# Designing a nanobody against a DUF1330 protein

The target is a DUF1330 domain-containing protein from the Terrabacteria group.

Target sequence: MTIYALNLFDIADRDEYLAYSKRSPAEVGKHGGRVVALGQFNDSITGDIEPRKVLILVEWDSREAFDSYRDDPELADLHAHRENGSSSYIWHLFDRLDDLRPLLKIQ

Starting nanobody, numbered sequentially along the chain: QLQLVESGGGLVQAGGSMRLSCAASRNTIGEPMGWHRQAPGKQRELVAKIDIFETDYADSVKGRFTISRDNTKNTVYLQMNSLKVEDTAVYYCAAFDNPSQEEYWGQGTQVTVSS

Co-folded model of the target and the binder:
């Protein structure tokens, strides 16, 4: 099942995050993911958490595709760059829906 | 399949300006895209490329050409200023597809610079 991975974070070390971003689009692609949105923080309208400055939305072919990217031992150095280059990291997974009926339980 | 369509080419006098457009059939955020050119009797050469973190240019066009991207239109642009007769070529848009590791090409657009 196709999923979305929400990435909300701040850049803490620009050189480390650059090292991550030079390789990560290709590795994401090889593992069955694709970036579908990039955003820079504009404003906070409501919310229970401190806003993060960067938005990246990634679509993955499946949960297994995401897990293969996250857990690939050959990418351990790449993930270290992400972790060292970012802070306040939110990484949430969502099932892709065609509409809201599954969540609204409409008979 | 990813499809790329170039537009904006034509005839221009030396010293003039022209902007090429490359429209992609899907979102290419995170995928390298670029412009190549091929003059008659010559091999295709890279002109400019753009990805999520950098731009790069052939030495022959640095300072004269600018590559840019508009993700809301799935479009990459090549702004060409101070055009020279030697810039005359067919210009091709290319994109690298990260999942397949394959390169996709447009049909090309002719740019002719007259003296």
């Amino acid at each position: 099942m196709t999923i979305y991975a929400l990435n909300l974070f701040d850049i803490a070390d620009r050189d480390e995050y650059l090292a991550y971003s030079k390789r990560s689009p290709a590795e994401v692609g090889k593992h069955g993911g694709r970036v579908v949105a990039l955003g820079q923080f504009n404003d906070s309208i409501t919310g229970d958490i401190e806003p993060r400055k960067v938005l990246i939305l990634v679509e993955w072919d499946s949960r297994e595709a995401f897990d293969s990217y996250r857990d690939d031992p050959e990418l351990a150095d790449l993930h270290a760059h992400r972790e060292n280059g970012s802070s306040s990291y939110i990484w949430h997974l969502f099932d892709r829906l065609d509409d809201l009926r599954p969540l609204l339980k409409i008979q | 399949q990813l499809q790329l369509v170039e537009s904006g080419g034509g005839l221009v006098q030396a010293g003039g300006s022209m902007r090429l457009s490359c429209a992609a059939s899907r979102n290419t955020i995170g995928e390298p895209m670029g412009w190549h050119r091929q003059a008659p009797g010559k091999q295709r050469e890279l002109v400019a490329k753009i990805d999520i973190f950098e731009t790069d240019y052939a030495d022959s066009v640095k300072g004269r050409f600018t590559i840019s991207r508009d993700n809301t239109k799935n479009t990459v642009y090549l702004q060409m200023n101070s055009l020279k007769v030697e810039d005359t070529a067919v210009y091709y848009c290319a994109a690298f597809d990260n999942p397949s590791q394959e390169e996709y090409w447009g049909q090309g657009t002719q740019v002719t610079v007259s003296s």

All structures and binding outcomes here are computed predictions, not laboratory measurements.

## Round 1

Q: What does I29H do in the binder's CDR1 loop?

A: The calculation strongly disfavors it, so the starting design remains the incumbent, the best so far. Ile29 rests against the target's strand residues Val35, Val36 and Leu38, whereas the histidine variant cannot be placed reliably. A polar ring probably suits this greasy patch poorly.

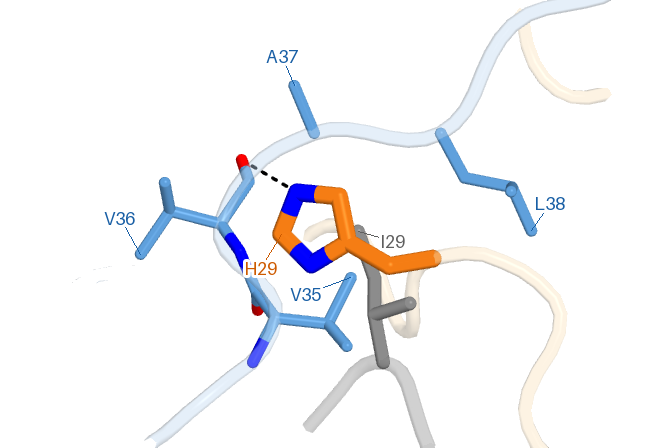
I29H beside target Val35, Val36, Ala37 and Leu38, with the old side chain gray, the new one orange and target residues blue. Dashes in these pictures mark polar contacts in a single prediction; the description keeps to bonds found in a majority of the models.

## Round 2

Q: How does N27Q, also in CDR1, fare?

A: It is disfavored, and Asn27 stays. The asparagine hydrogen-bonds to the backbone of target Val35; with glutamine, the binding arrangement becomes uncertain. Both carry an amide, so the extra methylene may put that group out of register with the backbone.

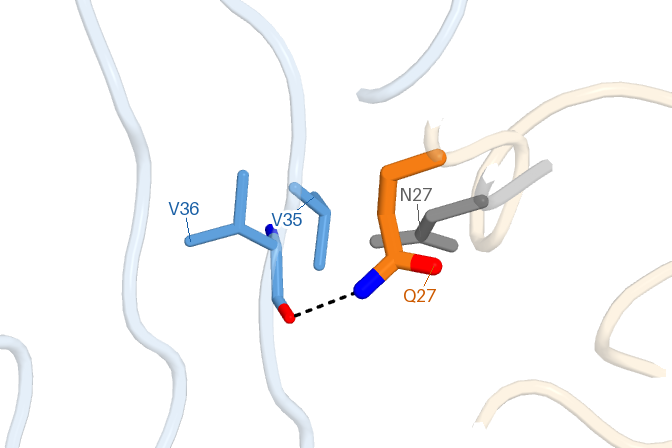
N27Q beside target Val35 and Val36.

## Round 3

Q: What happens when I52L and F53W are made together in CDR2?

A: The calculation favors the pair, and this design becomes the incumbent. Trp53 lies against the target's helix residues Leu18, Ser21 and Lys22, as Phe53 does. Ile52 only grazes target Ser21, Pro25 and Leu38, and Leu52 just brushes Pro25 and Leu38. The partners change too little to explain the gain, and neither substitution can be credited alone.

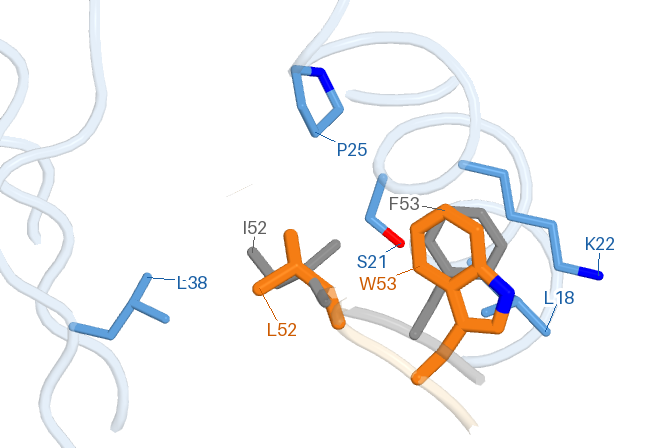
I52L and F53W with target Leu18, Ser21, Lys22, Pro25 and Leu38.

## Round 4

Q: What if the binder's new tryptophan becomes arginine, W53R?

A: This is heavily disfavored, and Trp53 is kept. Its packing against target Leu18, Ser21 and Lys22 gives way to a complex too uncertain to interpret. Arginine would bring positive charge near Lys22 and the nonpolar Leu18, a likely mismatch with both.

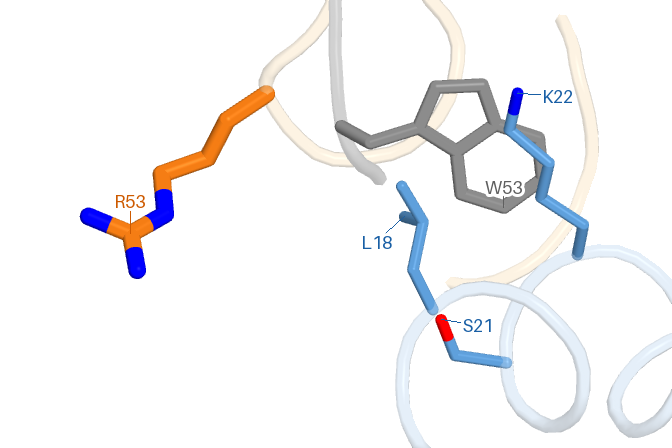
W53R laid onto the earlier design's pose, with target Leu18, Ser21 and Lys22.

## Round 5

Q: How does the design respond to G30K in CDR1?

A: Lysine is disfavored by a wide margin, so Gly30 remains. The glycine only skims target Pro25, and the variant has no dependable placement. There may be no room for a long side chain, or the loop may need a backbone shape that glycine adopts most easily.

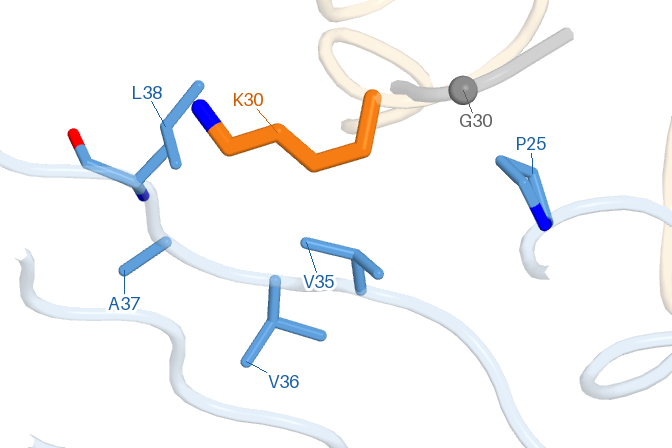
G30K near target Pro25, Val35, Val36, Ala37 and Leu38.

## Round 6

Q: What comes of I29L, which swaps a CDR1 residue for its isomer?

A: The calculation strongly disfavors it, and the incumbent stands. Ile29 covers target Val35, Val36 and Leu38, but leucine yields no trustworthy complex. The two are similarly hydrophobic and branch at different carbons, so shape may matter, at least with the rest of this sequence.

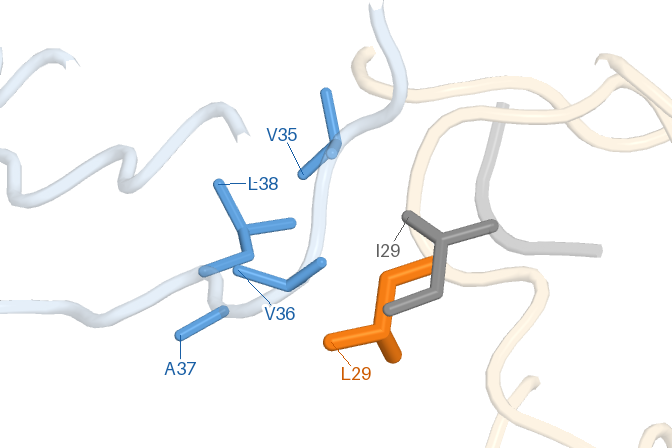
I29L facing target Val35, Val36, Ala37 and Leu38.

## Round 7

Q: What is the effect of W53D, an acidic substitution in CDR2?

A: It is sharply disfavored and is dropped. Trp53 sits on target Leu18, Ser21 and Lys22, while the aspartate variant's position is unresolved. Since both charges fare badly here, the site probably prefers nonpolar contact, which even lysine offers along its hydrocarbon stem.

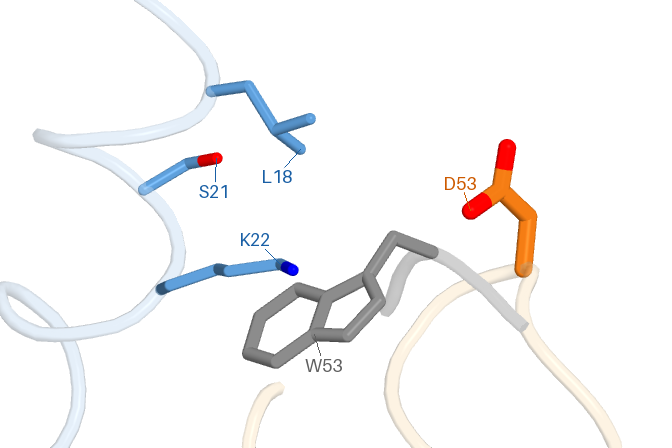
W53D laid onto the earlier design's pose, with target Leu18, Ser21 and Lys22.

## Round 8

Q: In CDR3, how does N98S compare with the incumbent?

A: Serine is disfavored, leaving Asn98 in place. Both hydrogen-bond to the backbone of target Pro25, but asparagine also presses against Pro25 and Ala26, whereas serine leans on target Gly29. The hydrogen bond alone seems not to account for asparagine's value.

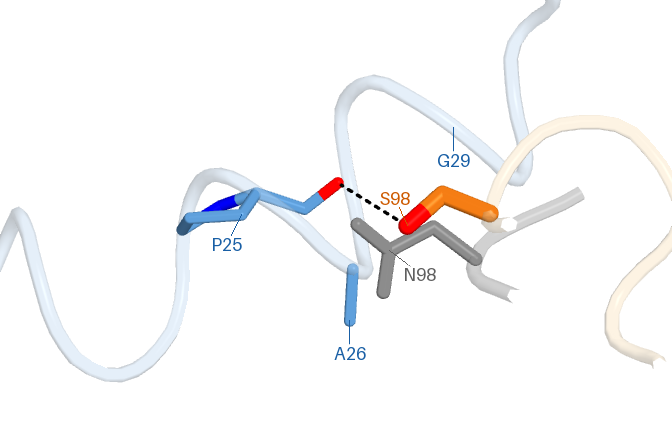
N98S with target Pro25, Ala26 and Gly29.

## Round 9

Q: What results from combining I29L in CDR1 with P99S in CDR3?

A: The calculation is about indifferent, and neither substitution is carried forward. Leu29 keeps target Val35 and Leu38 as partners and trades Val36 for Ala37. Ser99, like Pro99, hardly reaches target Gly29 and Lys30. Because I29L alone is strongly disfavored, serine appears to offset its cost, although the contacts do not show how.

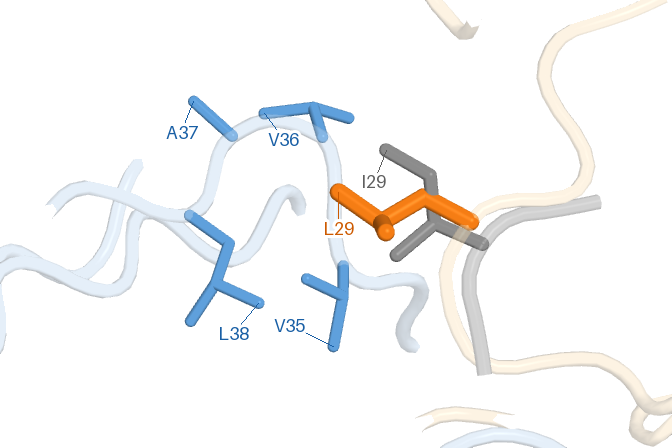
The I29L substitution of this pair, with target Val35, Val36, Ala37 and Leu38.

## Round 10

Q: What does the binder make of N98M in CDR3?

A: The calculation disfavors methionine, so Asn98 stays. Met98 still nestles against target Pro25 and Ala26 but lacks the hydrogen bond to the Pro25 backbone. Read with the serine result, this suggests that the position needs the bond and the packing together.

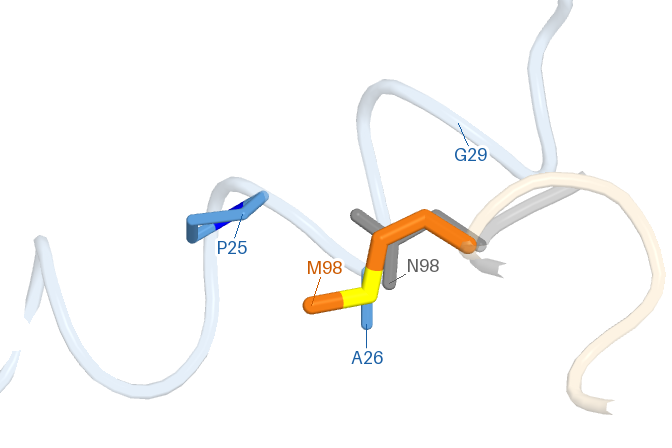
N98M with target Pro25, Ala26 and Gly29.

## Round 11

Q: What follows when I29A shortens this CDR1 side chain?

A: The variant is disfavored, and Ile29 is retained. Alanine reaches target Val35 but gives up Val36 and Leu38. Binder Asn27 moves its hydrogen bond from the Val35 backbone to that of Val36 and packs there, while binder Leu52 settles against target Pro25. These adjustments apparently cannot repay the lost hydrophobic contact.

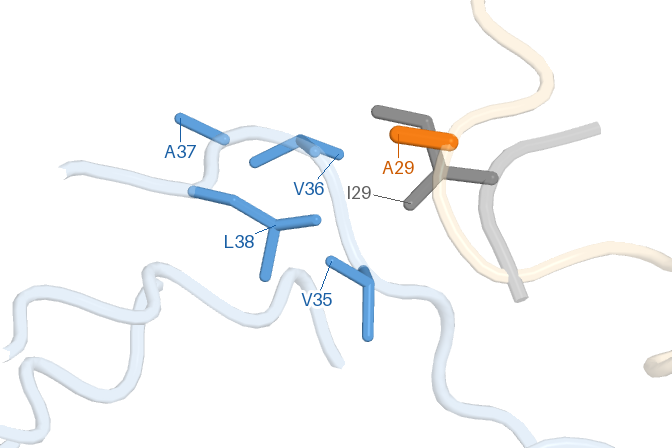
I29A beside target Val35, Val36, Ala37 and Leu38.

## Round 12

Q: What follows when W53V shortens this CDR2 side chain?

A: Valine is favored, giving a new incumbent. It keeps tryptophan's contacts with target Leu18, Ser21 and Lys22. In addition, binder Leu52 now rests on target Pro25, and binder Glu54 forms a salt bridge with Lys22. A compact nonpolar residue plausibly lets its neighbors approach the helix more closely.

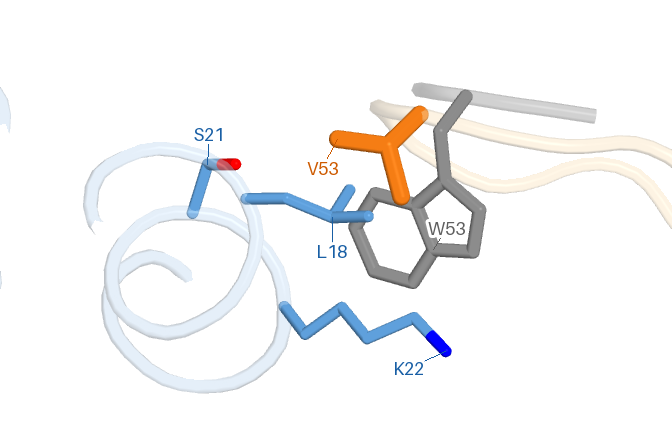
W53V against target Leu18, Ser21 and Lys22.

## Round 13

Q: How does E54W, at the next binder position, turn out?

A: The calculation disfavors it heavily, and Glu54 remains. Tryptophan lies against target Leu18 and Lys22 but cannot make glutamate's salt bridge to Lys22. The charge pair seems to be worth much more than the added nonpolar surface, though the ring's bulk may also cost something.

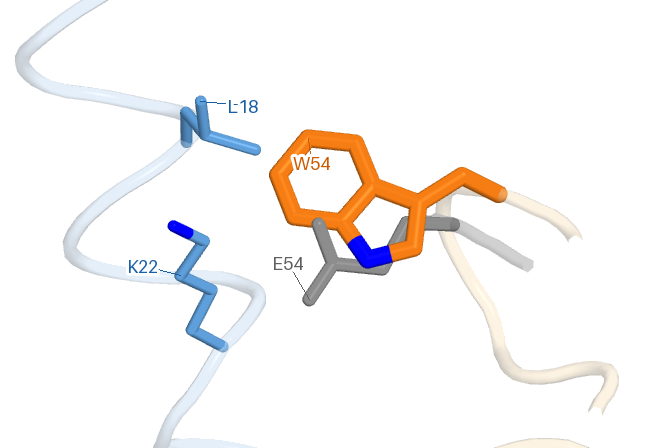
E54W with target Leu18 and Lys22.

## Round 14

Q: Where does P99A in CDR3 leave the design?

A: It is favored by the calculation and joins the incumbent. Going into this round, Pro99 sits against target Gly29, which alanine only grazes. Lighter contact does not explain the gain; perhaps removing proline's ring frees the loop to settle better.

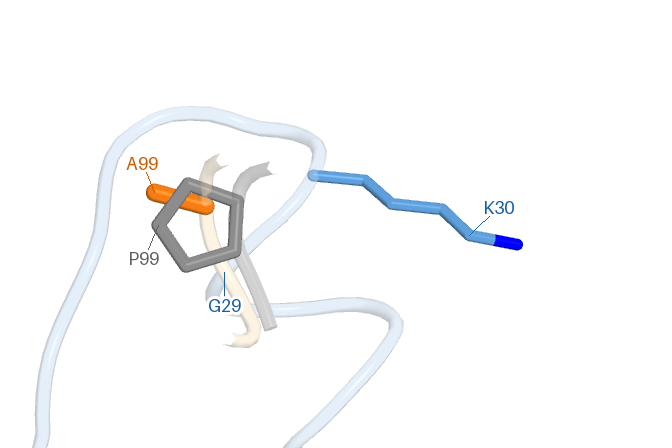
P99A near target Gly29 and Lys30.

## Round 15

Q: What happens when I29L in CDR1 is paired with Q101G in CDR3?

A: The pair is disfavored, and the incumbent is unchanged. Leu29 meets target Val35 and Ala37 in place of isoleucine's Val35, Val36 and Leu38. Gln101 leans on target Lys30, whereas glycine makes no lasting contact, and binder Asn98 also stops packing against target Pro25. Any of these losses could contribute, so the cost cannot be assigned to either substitution.

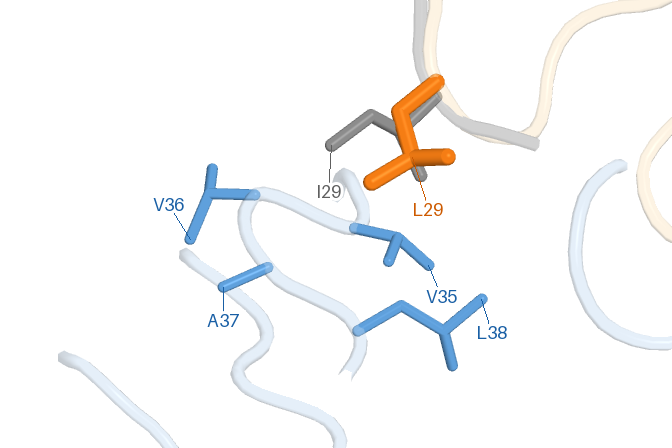
The I29L substitution of this pair, facing target Val35, Val36, Ala37 and Leu38.

## Round 16

Q: What does A99D bring to CDR3?

A: Aspartate is disfavored, so Ala99 is kept. Each merely brushes target Gly29, leaving the difference unexplained by contacts. One possibility is that the charge loses some surrounding water without gaining a partner.

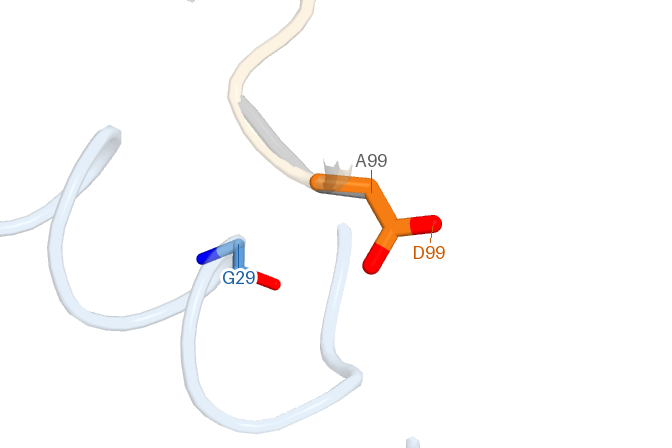
A99D beside target Gly29.

## The resulting design and the target's preferences

The best design overall comes from round 14. It differs from the start by I52L, F53V and P99A, is strongly favored over it, and has a confidently predicted interface.

Final sequence: QLQLVESGGGLVQAGGSMRLSCAASRNTIGEPMGWHRQAPGKQRELVAKIDLVETDYADSVKGRFTISRDNTKNTVYLQMNSLKVEDTAVYYCAAFDNASQEEYWGQGTQVTVSS

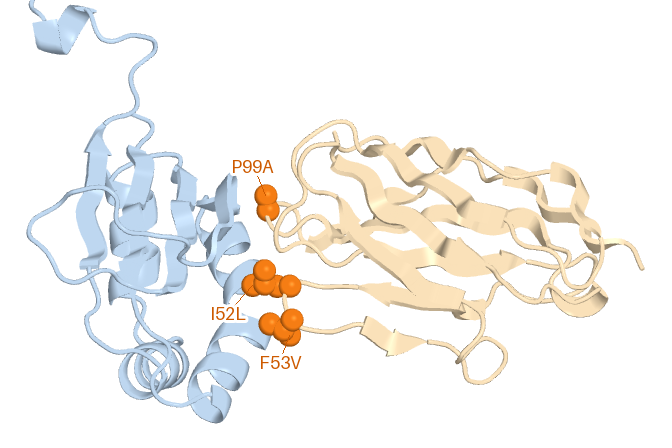
The whole final complex, with the target pale blue, the binder pale orange and the side chains changed by I52L, F53V and P99A as orange spheres.

Along the target's strand, the predictions favor binder Asn27, whose short amide bonds to the Val35 backbone, and binder Ile29, whose branched hydrophobic side chain covers Val35, Val36 and Leu38. Histidine and alanine are disfavored at position 29, and leucine breaks even only alongside P99S. At binder position 30, glycine is much preferred to lysine.

In CDR2, they favor an uncharged, nonpolar residue at position 53 against target Leu18, Ser21 and Lys22, with valine the best of those tried. On either side, Leu52 rests on target Pro25 and Leu38, and the acidic Glu54 pairs with target Lys22.

In CDR3, they favor Asn98, which packs against target Pro25 and Ala26 and hydrogen-bonds to the Pro25 backbone. In the final complex, its own backbone also bonds to that of target Lys30. Alanine is preferred to proline or aspartate at binder position 99, and Gln101 lies against target Lys30.

The predictions argue against either charge at binder position 53, against trading the Glu54 salt bridge for aromatic bulk, and against assuming that a similar side chain can stand in at positions 27, 29 or 98.